Scientist: The target is the circadian clock protein KaiB from Longimicrobium: MHDSSGAAAPLRLRLYISGNAPNSLSAIRNLRVIAGEHLSGPYEIEVVDVVTDGVRAVHDRILVTPTLLLVDHPHVRVLGNLSDTARVLATILPHDQPHARS

The starting binder is an antibody Fv: VH: QVQLQQSGPRLVRPSQTLSLTCAISGDSKPSKLALRSWIRQSPSRGLEWLGRTDNYVAWDDDYAVSVKSRITVNPDTSRNQFTLQLNSVTPEDTALYYCARPDDRLYRGGVGLDYWGQGTLVTVSS VL: QSALTQPASVSGSPGQSITISCTGTSSDVERFNRVSWYQQHPDKAPKVLLYEVSKRPSGVSSRFSGSKSGNTASLTISGLQAEDQADYHCSSGTVSIPYVFGGGTKLTVL

How does it sit?

Colleague: Mostly on its heavy chain (HC), with the light chain (LC) touching KaiB V33, G36 and E37. HC D54 and D62 form salt bridges with KaiB's helical R32, while HC L33 and Y56 reach a strand. Numbering is sequential along each chain. All structures and binding outcomes here are computed, not measured.

Scientist: HC D54->M gives up that salt bridge to KaiB R32. Predicted recognition would suffer. True?

Colleague: True, it suffers. No reliable pose emerges, but a long, uncharged side chain may fit poorly beside the arginine.

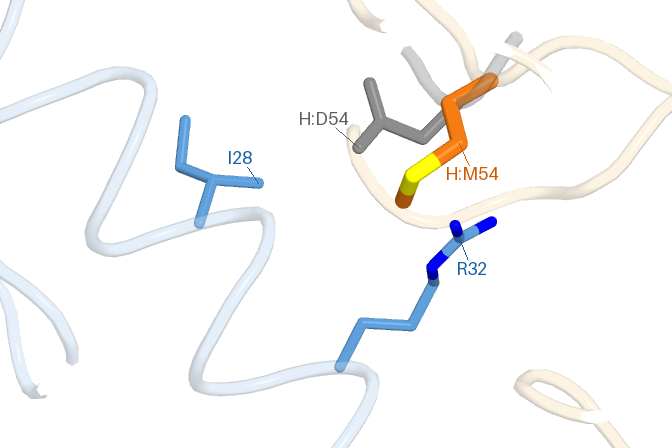
HC D54->M, with the old side chain gray, the new one orange, and KaiB I28 and R32 blue. Dashes in these pictures mark polar contacts in a single prediction; a bond that most other predictions lack is treated as absent in the text.

Scientist: HC Y107 rests against KaiB S40, G41 and Y43. Is predicted binding better with Y107->H?

Colleague: No, about the same. Histidine makes no lasting contact, suggesting the tyrosine's packing contributes little.

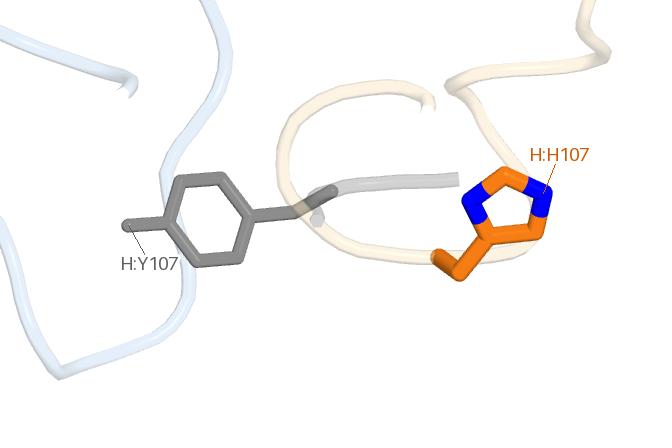
HC Y107->H, with no KaiB residue close enough to draw.

Scientist: I'm thinking about HC D54->T, again replacing a partner of KaiB R32. Worth it?

Colleague: Probably not; binding is predicted to fall. The pose is uncertain, though threonine's neutral, branched side chain may be awkward here.

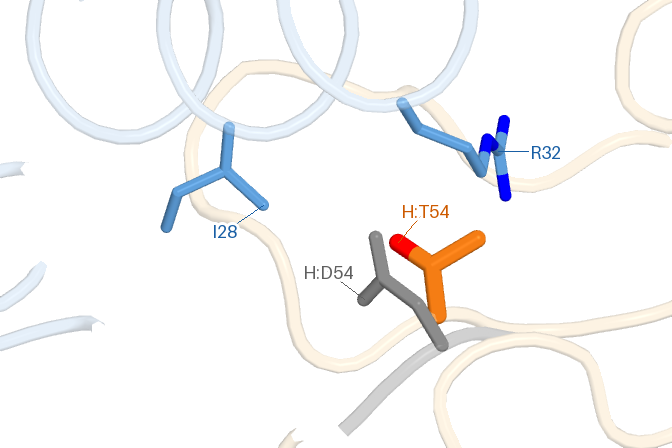
HC D54->T, overlaid on the baseline pose with KaiB I28 and R32.

Scientist: HC Y107->Q removes the ring lying against KaiB Y43, so modelled recognition would weaken. True?

Colleague: Not true; it holds steady. Glutamine only grazes Y43, while HC R108 gains a possibly compensating hydrogen bond to KaiB S40's backbone.

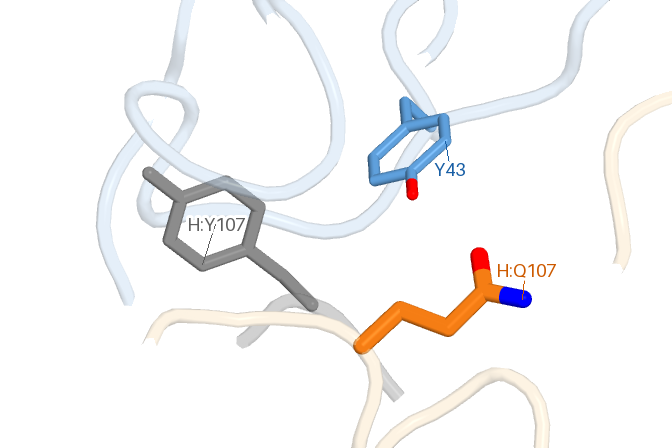
HC Y107->Q beside KaiB Y43.

Scientist: Does HC Y107->R, at that same patch, improve predicted binding?

Colleague: No, it is much the same. Arginine just brushes KaiB Y43, so the position seems tolerant. The starting design remains the baseline.

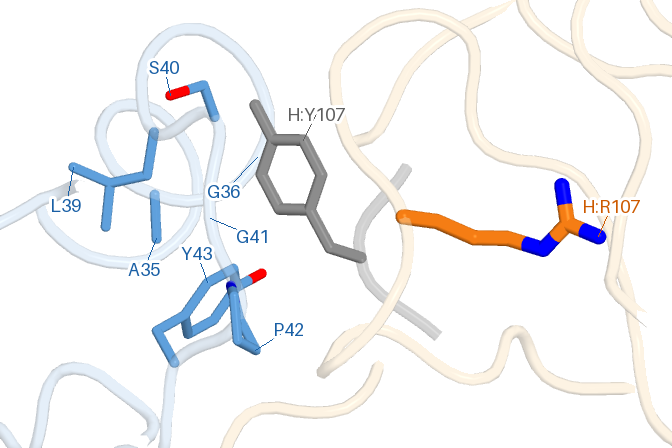
HC Y107->R with nearby KaiB residues, including S40, G41 and Y43.

Scientist: HC R108 skims KaiB G36, while LC S96 touches KaiB V33 and hydrogen-bonds to E37. Are HC R108->H and LC S96->Y worth making together?

Colleague: Probably not; weaker binding is expected. There is no dependable pose. Tyrosine might crowd the serine's site, but either change could be responsible.

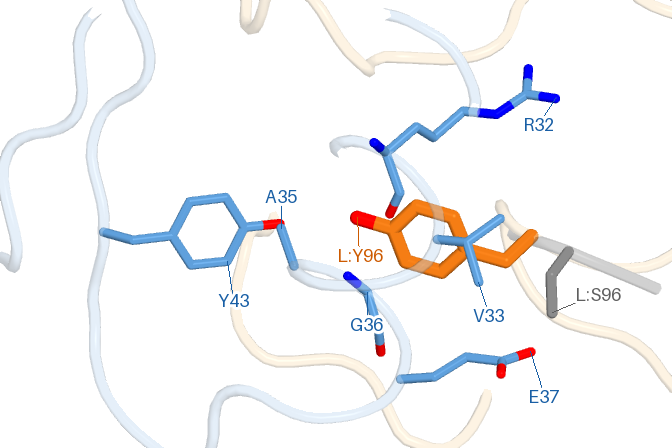
LC S96->Y, overlaid on the baseline pose near KaiB V33, G36 and E37.

Scientist: HC S31 has no stable contact, and HC W59 lies against KaiB L25, S26 and R29. S31->N with W59->L would impair predicted recognition. True?

Colleague: Not true; it improves, and this variant becomes the baseline. In a shifted pose, HC N31 grazes KaiB Y43 and I45, and HC L59 meets L25, R29 and R32. HC V57 gains packing against KaiB I28 and a backbone hydrogen bond to R32. The smaller leucine may let the loop settle against the helix, though neither change is isolated.

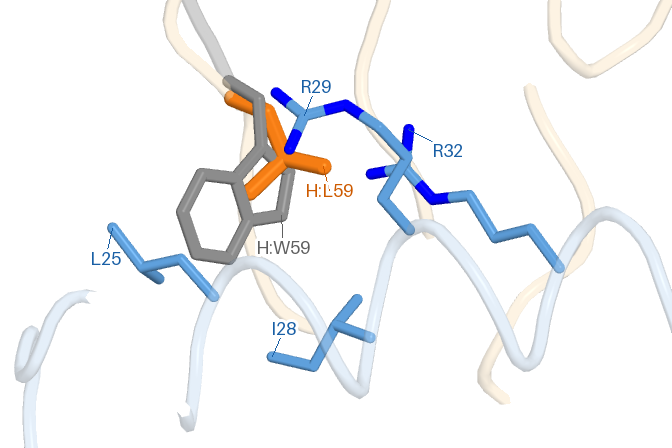
HC W59->L with KaiB L25, I28, R29 and R32.

Scientist: HC N31 has those light contacts, and HC L35 leans on KaiB R32. Is binding predicted to improve with N31->Y plus L35->W?

Colleague: No, it is far worse. No pose is trustworthy; one or both large rings may overcrowd the interface.

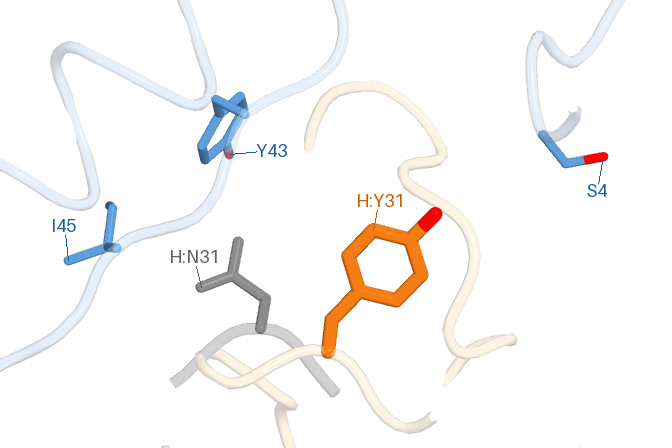
HC N31->Y with KaiB S4, Y43 and I45.

Scientist: HC L33 nestles among KaiB L31, R32, I45 and V47, and HC L59 meets the helix. Is L33->Y with L59->Y worthwhile?

Colleague: Probably not; a large drop in binding is predicted. Without a reliable pose, I can only infer that at least one site suits leucine better than a bulky ring.

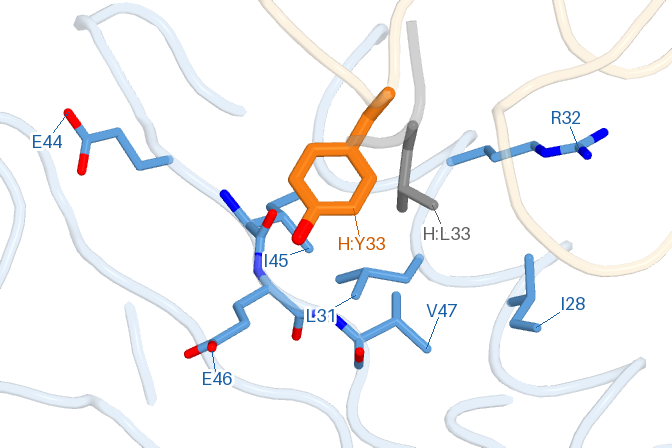
HC L33->Y, overlaid on the baseline pose near KaiB L31, R32, I45 and V47.

Scientist: HC N31 brushes KaiB Y43 and I45, and HC Y107 now covers KaiB G41, P42 and Y43. N31->S with Y107->A would hurt modelled recognition. True?

Colleague: Not true; it stays level, and the baseline stands. Serine grazes KaiB Y43, and alanine grazes L39 and S40. Neither replaced side chain seems essential.

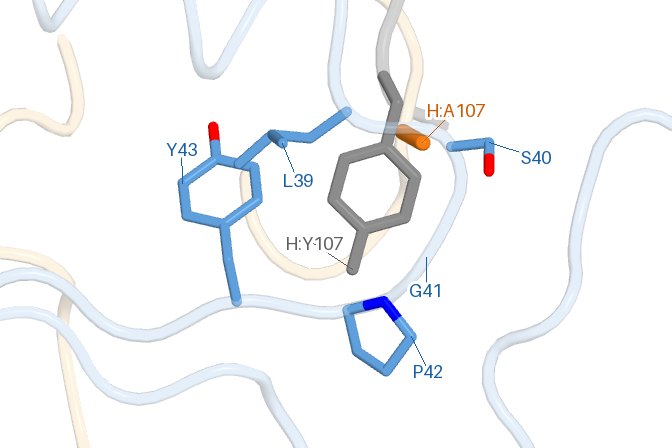
HC Y107->A with KaiB L39 through Y43.

Scientist: HC K29, initially salt-bridged to KaiB E44, now hardly reaches it. Does K29->N give better predicted binding?

Colleague: Yes, better, making a new baseline. Asparagine hydrogen-bonds to KaiB E46, and the pose shifts. HC N31 and L33 form backbone-to-backbone hydrogen bonds with KaiB V47 and I45 respectively, and HC K32 makes a salt bridge with E44. This strand pairing probably outweighs the contacts lost: HC L33 with KaiB L31, HC L59 with KaiB L25, and HC D61's salt bridge with KaiB R29.

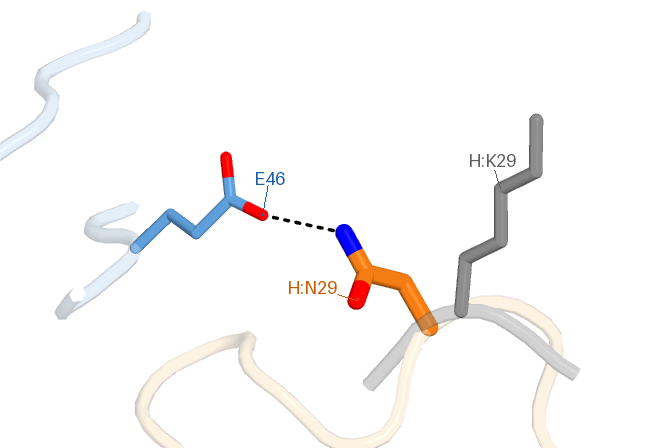
HC K29->N beside KaiB E46.

Scientist: HC A34 has no consistent contact with KaiB. Is A34->V worth it?

Colleague: Probably, yes. A gain in binding is predicted, and it joins the baseline. Valine makes no consistent contact either, so the contacts don't explain the gain.

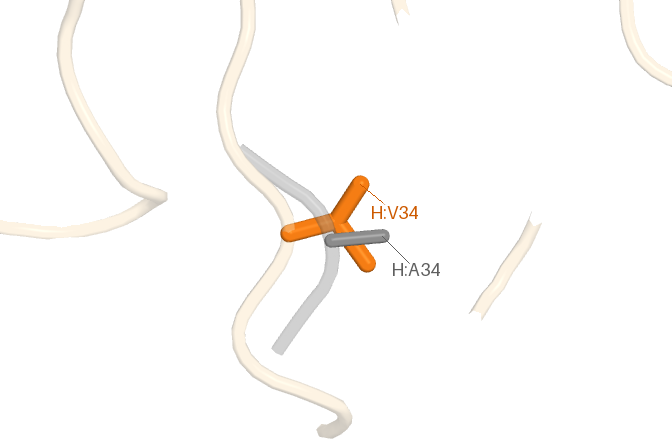
HC A34->V, with no KaiB residue near enough to show.

Scientist: HC N31 touches KaiB E46 and pairs with V47's backbone. N31->H would impair predicted recognition. True?

Colleague: Not true; it is about the same, so asparagine stays. Histidine loses the packing but keeps the backbone bond, which may matter more.

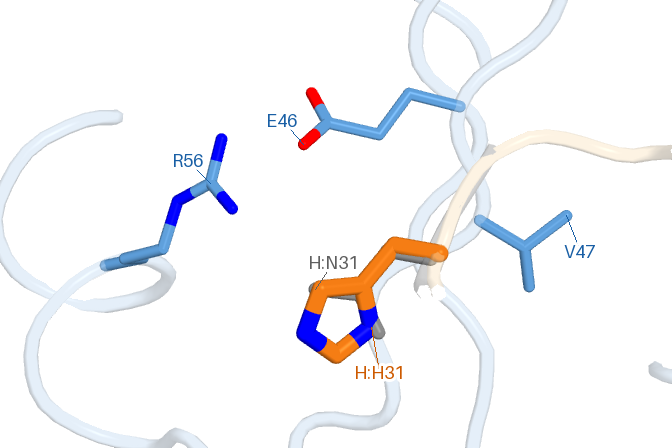
HC N31->H with KaiB E46, V47 and R56.

Scientist: HC D54 both presses against KaiB R32 and pairs with its charge. Is modelled binding better with D54->I?

Colleague: No, far worse. Isoleucine scarcely reaches R32, and the pose moves. HC N29 hydrogen-bonds to KaiB E46, HC D103 meets KaiB M1, and HC R105 bonds to KaiB A8's backbone. These apparently cannot offset a branched hydrophobic group replacing the acid.

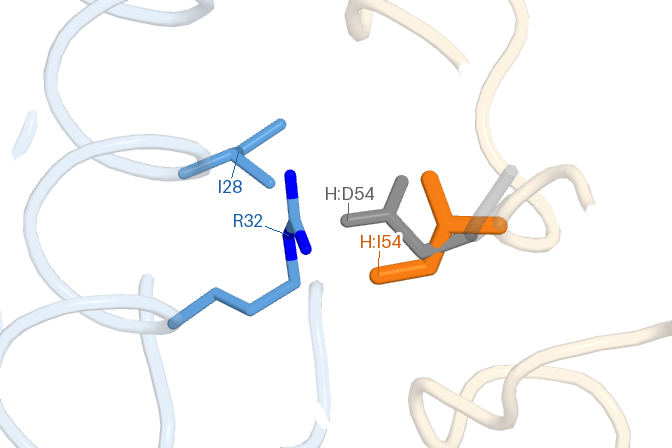
HC D54->I with KaiB I28 and R32.

Scientist: I'm considering HC A58->Q, where alanine has no firm contact. Worth it?

Colleague: Not for binding; no real difference is expected, so the baseline holds. Glutamine skims KaiB R29. In a shifted pose, HC L106 meets KaiB D3, while LC R34 and S58 hydrogen-bond to the backbones of KaiB G36 and H2 respectively. These contacts seem to add little.

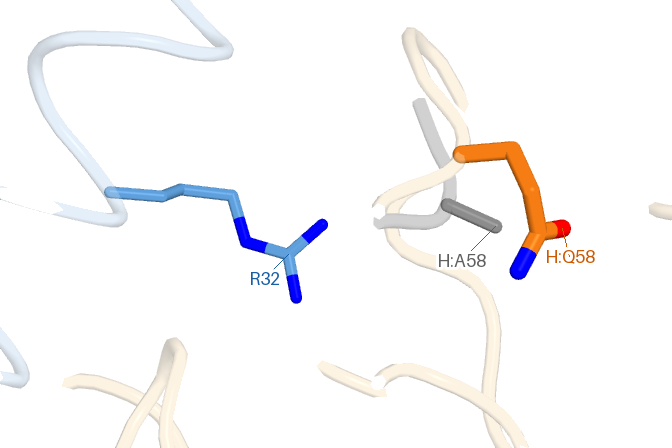
HC A58->Q beside KaiB R32.

Scientist: HC D54->A removes the packing and salt bridge with KaiB R32. Predicted recognition would decline. True?

Colleague: Not true; it stays steady, though the baseline keeps aspartate. Alanine makes no stable contact. The pose shifts, with HC Y56 leaving KaiB I17 and hydrogen-bonding to R32. HC N29 bonds to KaiB E46, and HC N55 to KaiB V47's backbone. Perhaps alanine is small enough to permit a compensating arrangement that methionine, threonine and isoleucine do not, although the first two were made on an earlier baseline.

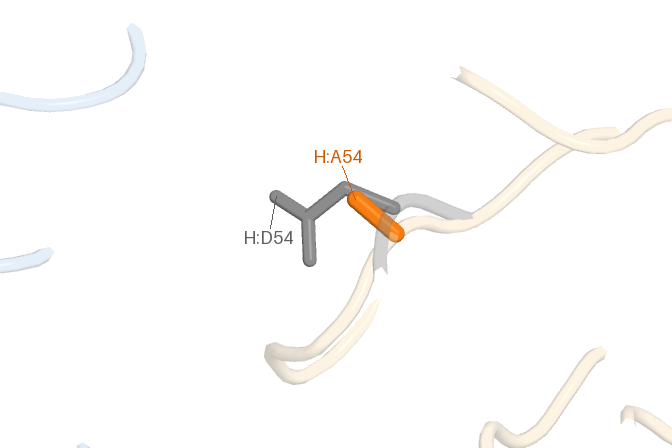
HC D54->A, with no KaiB residue within drawing range.

Scientist: HC N31 still contacts KaiB E46 and V47, while HC R105 has no regular partner. Does N31->S with R105->Y improve predicted binding?

Colleague: Yes, and both are kept. Serine retains the packing and backbone bond and adds a hydrogen bond to KaiB E46, while tyrosine lightly touches Y43 and E44. A small hydroxyl plausibly suits the glutamate, but the credit can't be assigned to either change alone.

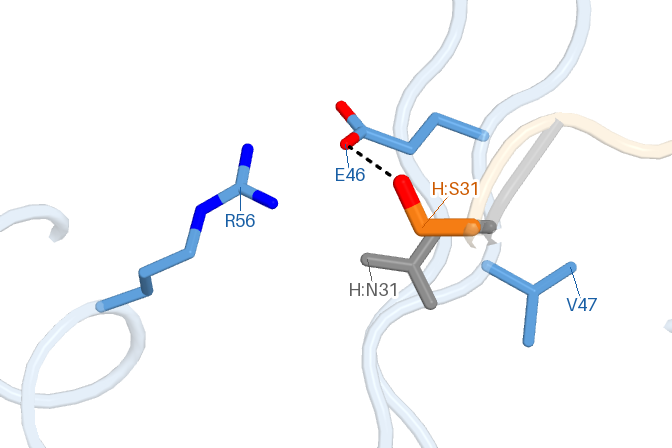
HC N31->S with KaiB E46, V47 and R56.

Scientist: Which variant ranks best overall?

Colleague: That last one, with a confidently modelled interface and far better predicted binding than the start. It carries HC K29->N, A34->V, W59->L and R105->Y, with position 31 back to serine: VH: QVQLQQSGPRLVRPSQTLSLTCAISGDSNPSKLVLRSWIRQSPSRGLEWLGRTDNYVALDDDYAVSVKSRITVNPDTSRNQFTLQLNSVTPEDTALYYCARPDDYLYRGGVGLDYWGQGTLVTVSS VL: QSALTQPASVSGSPGQSITISCTGTSSDVERFNRVSWYQQHPDKAPKVLLYEVSKRPSGVSSRFSGSKSGNTASLTISGLQAEDQADYHCSSGTVSIPYVFGGGTKLTVL

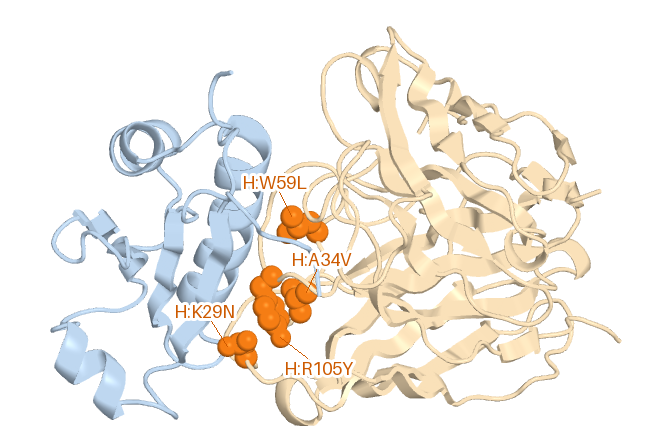
The final complex, with KaiB pale blue, the binder pale orange and side chains differing from the start as orange spheres.

Scientist: So what does KaiB want from a binder?

Colleague: The predictions favor backbone pairing along its strand: HC S31 with KaiB V47, HC L33 with I45, and HC Y107 with Y43, although the side chain at 107 seemed dispensable in earlier poses. KaiB's acids get complementary partners, HC S31 for E46 and HC K32 for E44.

On the helix, KaiB R32 pairs with acidic HC D54 and D62, while HC Y56, V57 and L59 supply hydrophobic packing around KaiB I28, R29 and R32. The predictions also favor asparagine at HC 29 and valine at HC 34, though neither is among the final contacts.

They disfavor methionine, threonine and isoleucine at HC 54, while tolerating alanine. They also disfavor HC R108->H combined with LC S96->Y, and especially paired large aromatics at HC 31 and 35 or HC 33 and 59.